# A nanobody at the helical face of a GST C-terminal domain

A single glutamate on one of the target's helices met five residues of the starting nanobody's CDR3 loop. That target was a GST C-terminal domain-containing protein from Oscillatoriales. Every verdict on binding here, like every structure, was computed rather than measured.

Target sequence: MISFYQRLQKIKEKPGLYIGYPSVSDLFIFLCGYRRACQDMGLTLSDEELQFHEFQPWLQKRFRLSTSASWAKIILLYSSDENHAFQMFFELLEEFLKSRSQIDKIGEKLEEKQIVQTSFS

Starting nanobody: QVQLQESGGGLVQAGGSLRLSCAGSGRTSYLSEMAWFRQAPGKEREFVSSINFATLVTVYRDSVKGRFTIARDNAANAVYLQMNSLKPEDTAVYYCAAKSFSSTYPYWGQGTQVTVSS

In silico complex, binder last:
């Protein structure tokens, strides 16, 4: 069985096969459609999908934005075109994933002591 | 979430051989590439070799071509570096690196020392 991040890796490697072109907007729509299909079939979110749900608020904080725009539109805003934004999504995804490992370790220590800090911009 | 551990380093005479291993653990199922880097004392870390897991394309630093071979093991989350015809100039700490989605290598091992005596 292929995991959520394994699916993203396959799309990154061969975007023409899955979404026709390396476009961040097409990737977003593809992932929305995939999730809708899983929900209609009664499938629950995997741990990876639950983690990825935090990408949107993480990205908004990273760019210091208070917007209702999707992560795809945010990334496109800071990119020269859809292809560049597609590549940037994967760079930002790696940064996000690395930050989750660090936050998990910090959160475990802070649960022993008390407070989670979120205030730096 | 990806942890890398190198092994196989040591002391060898010039002209000898060593095989380095790098084992990955954690979320390794979507790694796209693994690579070897090295760093001699007082020098910048330099690329040695890489292997792409989807295409199996390998890349080598010019100074090691024909002497070093990178290969993926059957476990799909590990690589080897076979180093033949070693020279004193190959003396360095060798680091394993990996990436999944980024164009750079965010995951690194702690390194293994290779010393080539003349």
């Amino acid at each position: 069985m292929i995991s959520f991040y394994q699916r993203l890796q396959k799309i990154k490697e061969k975007p023409g096969l899955y979404i026709g072109y390396p476009s961040v907007s097409d990737l977003f729509i593809f992932l929305c459609g995939y999730r809708r299909a899983c929900q209609d079939m009664g499938l629950t979110l995997s741990d990876e999908e639950l983690q990825f749900h935090e990408f949107q608020p993480w990205l908004q904080k990273r760019f210091r934005l208070s917007t209702s725009a999707s992560w795809a539109k945010i990334i496109l805003l800071y990119s020269s075109d859809e292809n560049h934004a597609f590549q940037m999504f994967f760079e930002l995804l790696e940064e996000f994933l690395k930050s989750r490992s660090q936050i998990d370790k910090i959160g475990e220590k802070l649960e022993e002591k008390q407070i989670v800090q979120t205030s730096f911009s | 979430q990806v942890q890398l551990q190198e092994s196989g380093g040591g002391l060898v005479q010039a002209g000898g051989s060593l095989r380095l291993s790098c084992a990955g653990s954690g979320r390794t199922s979507y790694l796209s590439e693994m690579a070897w880097f090295r760093q001699a004392p007082g020098k910048e870390r330099e690329f040695v070799s890489s292997i792409n897991f989807a295409t199996l394309v390998t890349v080598y630093r010019d100074s090691v071509k024909g002497r070093f071979t990178i290969a993926r093991d059957n476990a799909a989350n590990a690589v080897y570096l076979q180093m033949n015809s070693l020279k004193p100039e190959d003396t360095a700490v060798y680091y394993c690196a990996a990436k999944s989605f980024s164009s750079t290598y965010p995951y690194w091992g702690q390194g293994t020392q290779v010393t080539v005596s003349s």

Residues are numbered sequentially along each chain, not by an antibody scheme.

The glutamate, target Glu94, made hydrogen bonds involving backbone with binder Ser100, Phe101 and Ser102, accepted another from Tyr107 and lay against Pro106. Binder Phe101 sat among target Tyr5, Leu8, Gln9, Phe90, Leu93 and Leu97, while CDR1 ran past target Tyr5, Gln6 and Gln9. A script chose the changes, and each mutant was compared with the parent sequence, meaning the best nanobody so far.

## Ser100Tyr/Phe101Ser

The Ser100Tyr/Phe101Ser mutant fell far below the parent sequence in predicted binding. Binder Ser100 had bonded to target Gln9 and Glu94, and Phe101 had occupied a largely hydrophobic patch. No reliable pose emerged, so crowding at 100 and lost packing at 101 were only inferences.

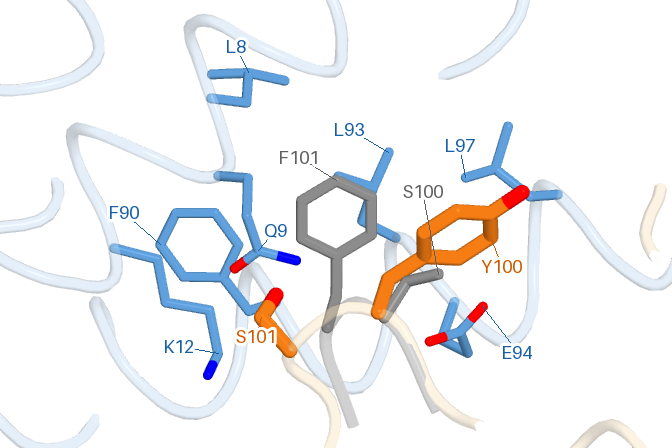
Ser100Tyr/Phe101Ser laid onto the parent pose, with old side chains gray, new ones orange and target residues, including Gln9, Phe90 and Glu94, blue. Dashes in these pictures mark polar contacts in a single prediction; the discussion ignores those that don't recur across predictions.

## Ser102Thr/Ser103Asp

Ser102Thr/Ser103Asp yielded a binder predicted to grip far less firmly, with no dependable placement. The two serines had hydrogen-bonded to target Glu94 and Glu91, respectively. Aspartate may have been repelled by those acids, or branched threonine may have distorted the loop.

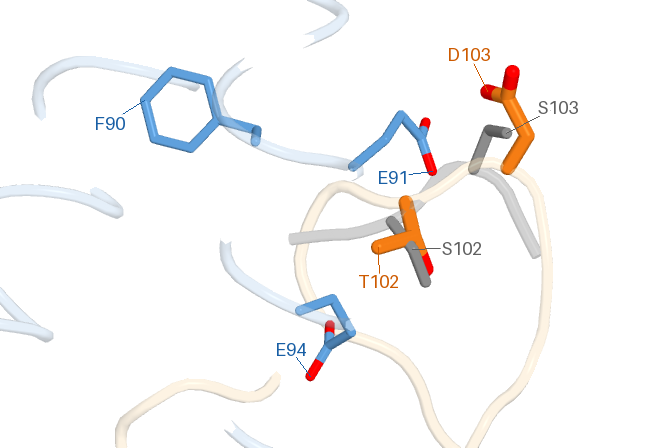
Ser102Thr/Ser103Asp overlaid on the parent pose near target Glu91 and Glu94.

## Arg27Leu/Tyr30Gly/Ser102Thr

Swapping in Arg27Leu/Tyr30Gly/Ser102Thr left a far weaker predicted binder of uncertain orientation. Binder Arg27 had only grazed target Leu97, whereas Tyr30 had rested on target Tyr5 and Gln6. Glycine offered no side chain for that surface, although threonine beside target Glu94 could also have been responsible.

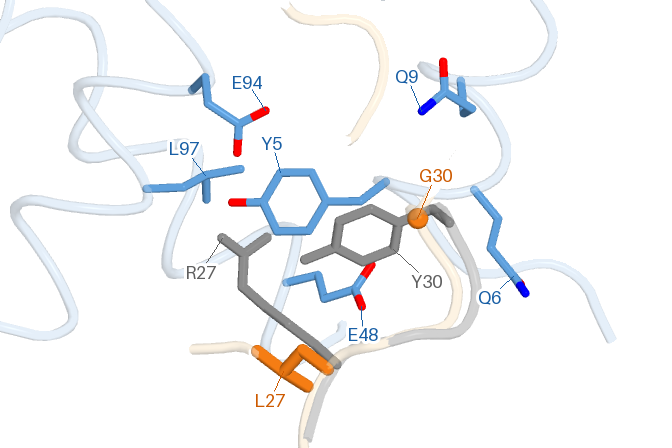
Arg27Leu and Tyr30Gly on the parent pose near target Tyr5, Gln6 and Leu97.

## Phe101Asn/Ser102Asn

The computed effect of Phe101Asn/Ser102Asn on binding was a large reduction, and no convincing complex formed. A polar amide was probably a poor substitute for the ring among the target's leucines and aromatics, while the second asparagine may have disturbed the bond to target Glu94.

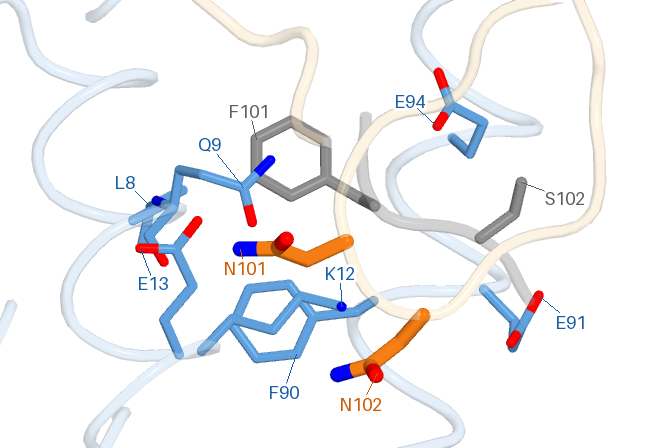
Phe101Asn/Ser102Asn on the parent pose near target Leu8, Phe90 and Glu94.

## Ser100Lys/Pro106Tyr

The Ser100Lys/Pro106Tyr mutant greatly underperformed the parent sequence in predicted binding and could not be placed reliably. Both original residues were compact and touched target Glu94. Lysine could in principle have paired with that acid, but the added bulk perhaps outweighed any attraction.

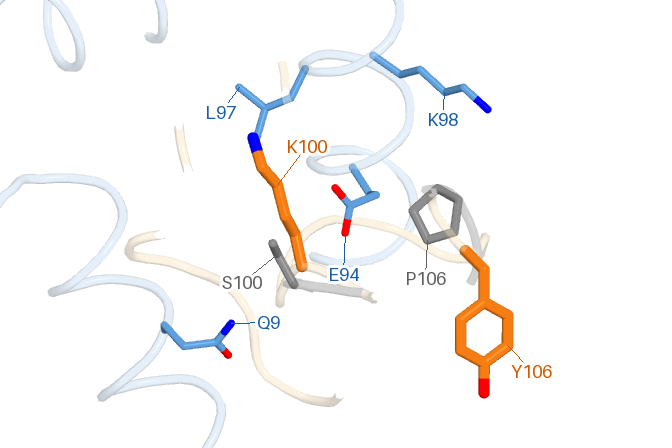
Ser100Lys/Pro106Tyr on the parent pose near target Gln9, Glu94 and Lys98.

## Ser32Val

Ser32Val gave a binder expected to hold the target far less firmly, without a clear pose. The CDR1 serine had merely brushed target Gln9 and Glu13, so its contacts did not explain so large a loss.

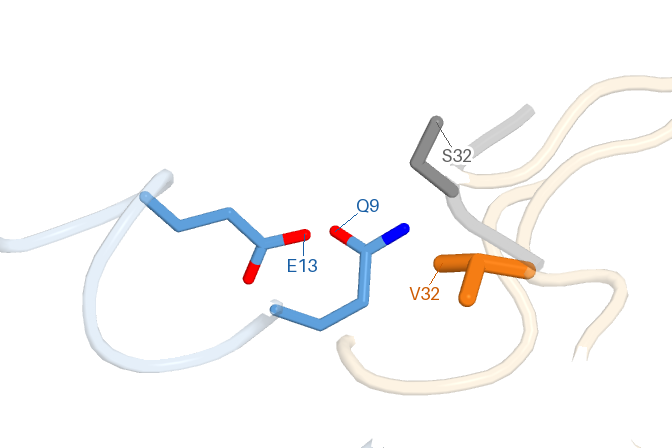
Ser32Val beside target Gln9 and Glu13.

## Phe101Val

Introducing Phe101Val made the nanobody a much weaker predicted binder, with no trustworthy complex. This change isolated the ring that had touched six target residues. Valine kept the hydrophobic character but probably lacked the reach to span from target Leu8 to Phe90 and Leu97.

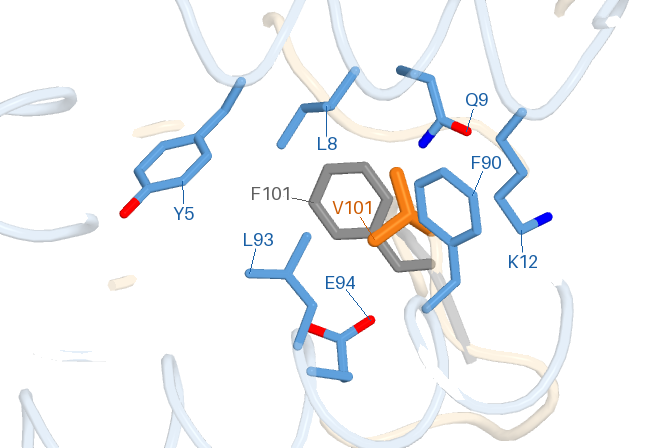
Phe101Val on the parent pose among target Tyr5, Leu8, Phe90 and Leu93.

## Arg27Asp/Ser29Asp/Tyr30Arg

Arg27Asp/Ser29Asp/Tyr30Arg brought a steep reduction in predicted binding and left the pose unresolved. Binder Ser29 had bonded to target Gln6, and Tyr30 had covered target Tyr5. The new charges may have been costly to strip of water against these neutral residues, though no single change could be blamed.

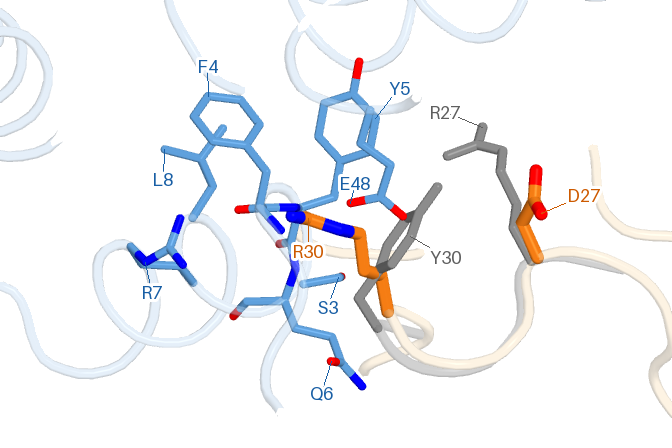
Arg27Asp and Tyr30Arg on the parent pose near target Tyr5, Gln6 and Glu48.

## Phe101Pro/Ser102Thr/Tyr107Phe

The Phe101Pro/Ser102Thr/Tyr107Phe mutant trailed the parent sequence badly in computed binding and found no settled position. All three original residues had hydrogen-bonded to target Glu94. Proline removed both the ring and the backbone NH at 101, and phenylalanine removed the hydroxyl at 107, plausibly costing packing and hydrogen bonds together.

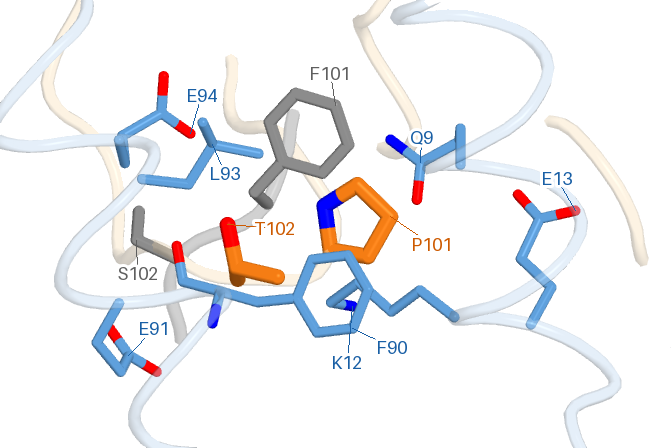
Phe101Pro and Ser102Thr on the parent pose near target Phe90 and Glu94.

## Thr28Ile/Phe53Leu/Thr55Asn

Thr28Ile/Phe53Leu/Thr55Asn yielded a binder predicted to grip about as firmly as the parent sequence, which was retained. None of these positions touched the target consistently, before or after. The pose shifted and binder Ser102 gained a hydrogen bond to target Glu94, without evident benefit.

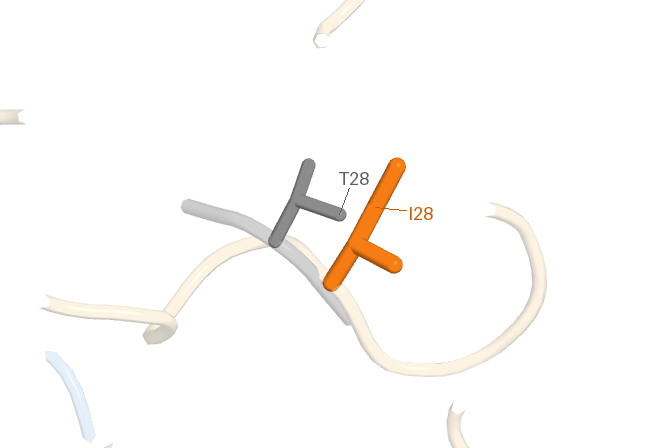
Thr28Ile, with no target residue near enough to draw.

## Ser29Gly/Lys99Tyr/Tyr107Lys

Swapping in Ser29Gly/Lys99Tyr/Tyr107Lys left a far weaker predicted binder with no credible pose. Binder Ser29 had bonded to target Gln6, while Lys99 had only skimmed target Glu94. Lysine at 107 may have failed to reproduce tyrosine's combination of packing and hydrogen bonding, despite its complementary charge.

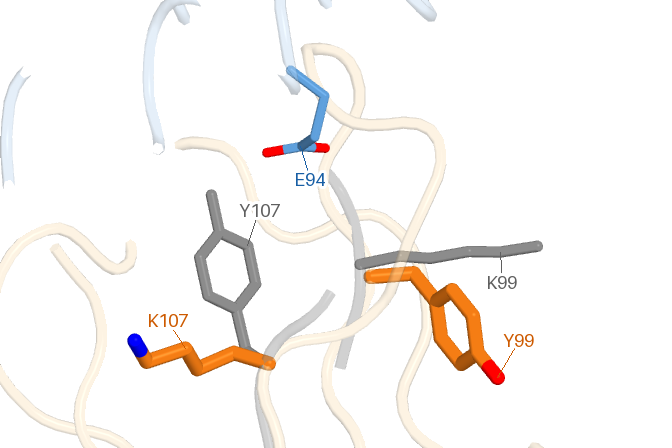
Lys99Tyr and Tyr107Lys on the parent pose beside target Glu94.

## Ser100Met/Tyr107Ile

The effect of Ser100Met/Tyr107Ile was a large drop in modelled binding, with the placement left in doubt. Isoleucine could not supply tyrosine's hydrogen bond to target Glu94, and methionine may have been too large for serine's place between target Gln9 and Glu94.

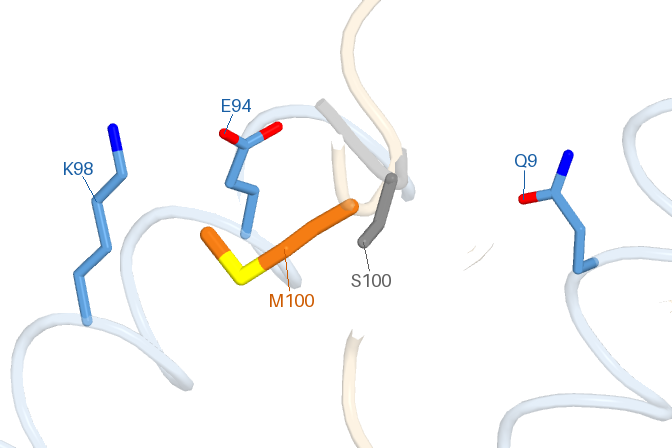
Ser100Met beside target Gln9, Glu94 and Lys98.

## Tyr30Ile/Thr55Ser

The Tyr30Ile/Thr55Ser mutant outperformed the parent sequence in predicted binding and replaced it. Binder Ile30 kept the packing against target Tyr5 and Gln6 and the backbone bond to Gln9, so these contacts needed no aromatic ring. Position 55 still made no steady contact, which made isoleucine the likelier, though unproven, contributor. At target Glu94, binder Ser102 gained a hydrogen bond and Tyr107 lost its packing.

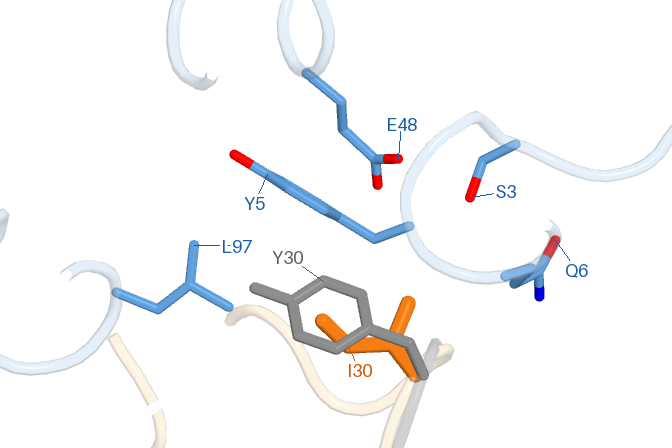
Tyr30Ile near target Tyr5, Gln6 and Leu97, with the old binder laid onto the new pose.

## Thr104Ile/Tyr107Asp

Thr104Ile/Tyr107Asp produced a binder predicted to grip far less firmly than the new parent sequence, with no reliable fit. Binder Thr104 had made no lasting contact. Suspicion therefore fell on aspartate, which replaced a hydrogen-bond donor to target Glu94 with a like charge.

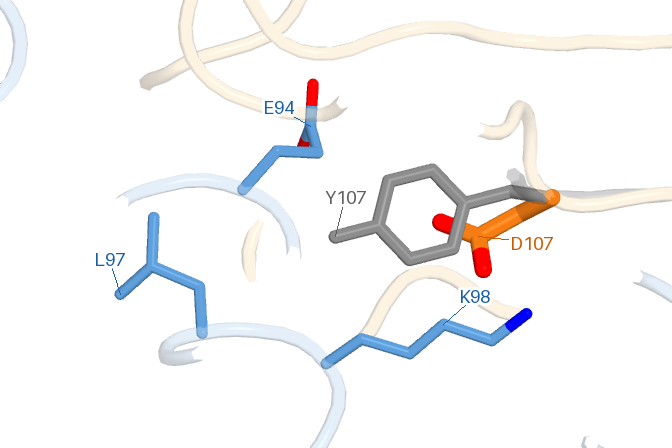
Tyr107Asp on the parent pose near target Glu94, Leu97 and Lys98.

## Ser100Gly

Introducing Ser100Gly left about an equally good predicted binder, and the parent sequence stood. Glycine kept the backbone bond to target Gln9 but not to Glu94. Binder Ser29 traded its bond to target Gln6 for packing there and a bond to target Glu48, while binder Ile30 reached target Leu97. Binder Ser102 and Pro106 each lost a hydrogen bond, so gains and losses apparently balanced.

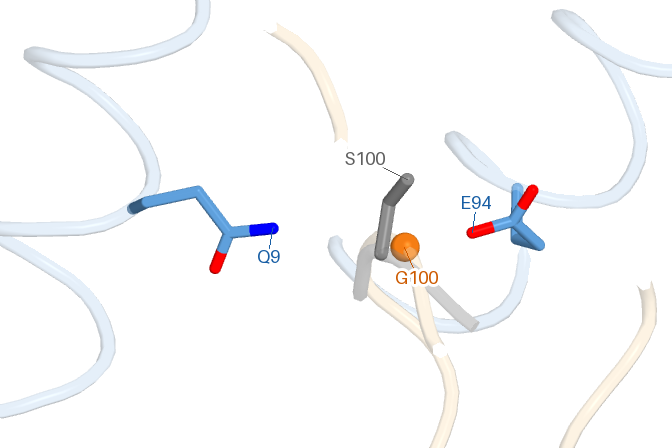
Ser100Gly beside target Gln9 and Glu94.

## Arg27Leu/Ala54Asn/Ser100Gly

The predicted effect of Arg27Leu/Ala54Asn/Ser100Gly was an improvement, and all three changes were carried forward. In the parent sequence, binder Arg27 had lain against target Tyr5 and bonded to Gln51; leucine gave up that bond and packed against target Tyr5 and Glu48. In CDR2, Asn54 reached target Glu13, where alanine had made no steady contact. The other rearrangements matched those of Ser100Gly alone, which had been neutral, suggesting that the gain came from position 27, 54 or both.

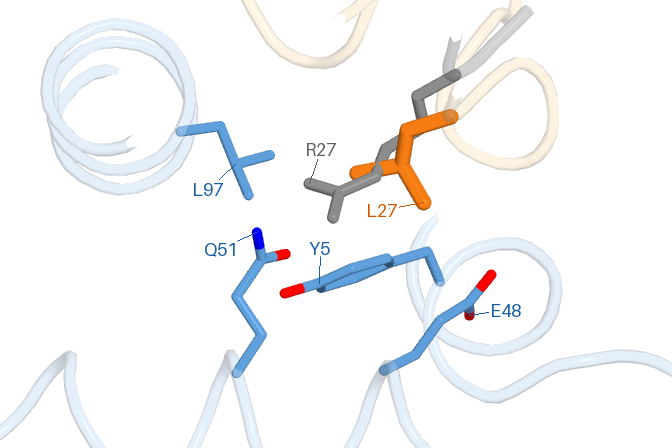
Arg27Leu among target Tyr5, Glu48, Gln51 and Leu97.

## Pro106Leu

The Pro106Leu mutant surpassed the parent sequence in computed binding and took its place. Proline had touched target Glu94 and Lys98, whereas leucine touched only Glu94, so the contacts did not explain the gain. Release of proline's backbone constraint may have helped CDR3 settle.

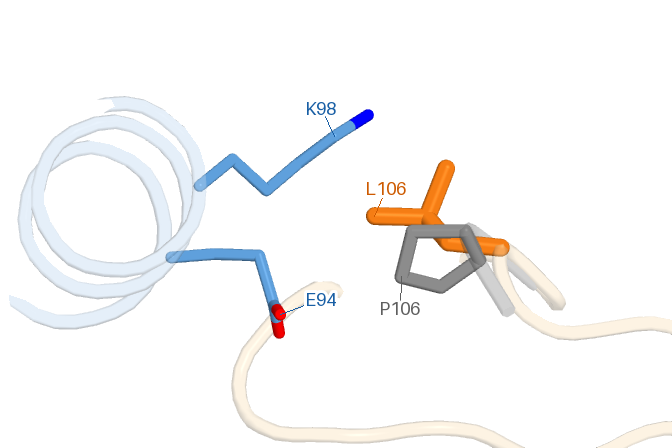
Pro106Leu beside target Glu94 and Lys98.

## Phe101Ser/Tyr107Phe

Phe101Ser/Tyr107Phe yielded a far looser predicted grip and no well-defined complex. It removed both the ring in the target's hydrophobic patch and the hydroxyl offered to target Glu94. The accumulated improvements evidently could not make up for this pair of losses.

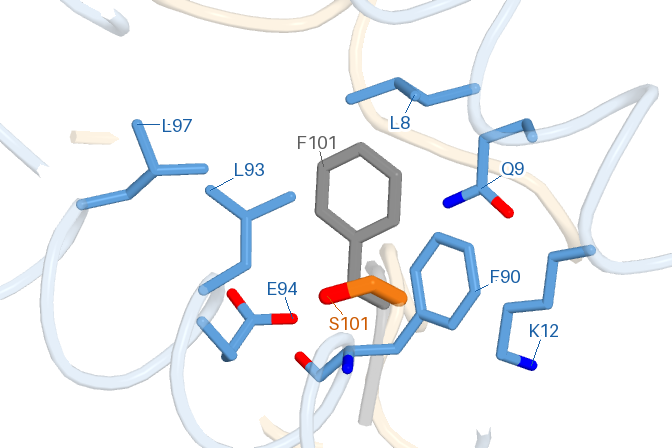
Phe101Ser on the parent pose among target Leu8, Phe90, Leu93 and Leu97.

## Leu27Arg/Asn54Asp

Swapping in Leu27Arg/Asn54Asp left a weaker predicted binder, which was not kept. Binder Arg27 stayed against target Tyr5 and exchanged packing on Glu48 for a salt bridge. Binder Asp54 formed another with target Lys10 but still lay against the negatively charged target Glu13. That repulsion, or the loss of leucine's packing, may have outweighed both ion pairs.

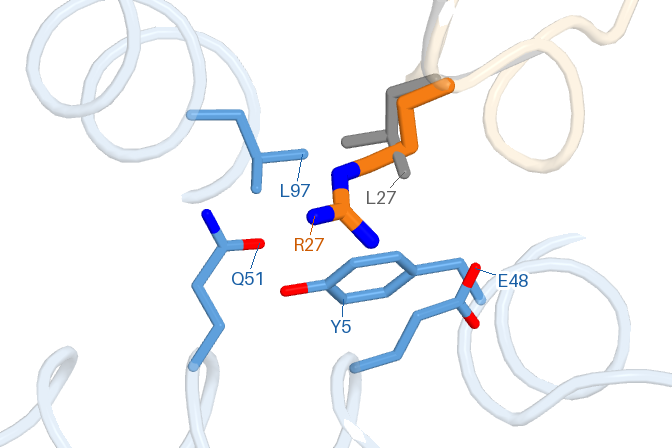
Leu27Arg among target Tyr5, Glu48, Gln51 and Leu97.

## The resulting nanobody

The best design carried Arg27Leu/Tyr30Ile/Ala54Asn/Thr55Ser/Ser100Gly/Pro106Leu. Its interface was confidently modelled, and its predicted binding far exceeded that of the start.

Final sequence: QVQLQESGGGLVQAGGSLRLSCAGSGLTSILSEMAWFRQAPGKEREFVSSINFNSLVTVYRDSVKGRFTIARDNAANAVYLQMNSLKPEDTAVYYCAAKGFSSTYLYWGQGTQVTVSS

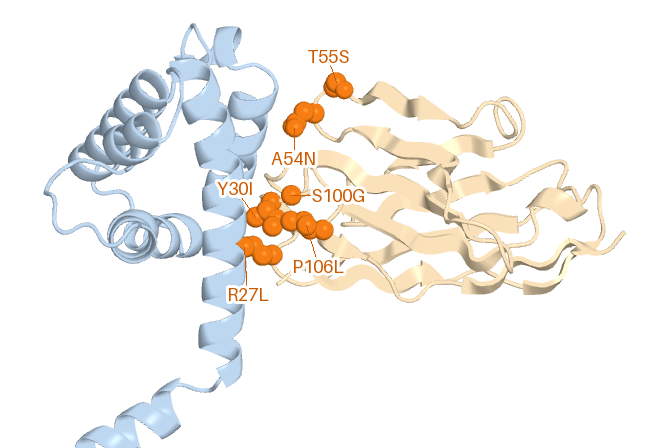
The final complex, with the target pale blue, the binder pale orange and side chains that differ from the start as orange spheres.

## What the target wanted

The predictions favored a CDR3 that set Phe101 into the hydrophobic patch and surrounded target Glu94 with neutral hydrogen-bond donors, including binder Ser102 and Tyr107, with Ser102 and Ser103 also engaging target Glu91. Of these binder residues, only Phe101 was tested alone. Glycine or serine suited position 100, and leucine bettered proline at 106.

Around that core, the favored designs placed aliphatic side chains at binder positions 27 and 30 against target Tyr5, kept serines at 29 and 32, and offered neutral Asn54 to target Glu13.

The predictions argued against smaller or polar residues at binder position 101 and valine at 32. On the less direct evidence of combined changes, they also disfavored bulk at 100, replacement of Ser102 or Tyr107, and acidic side chains beside the target's glutamates, even where a new salt bridge formed.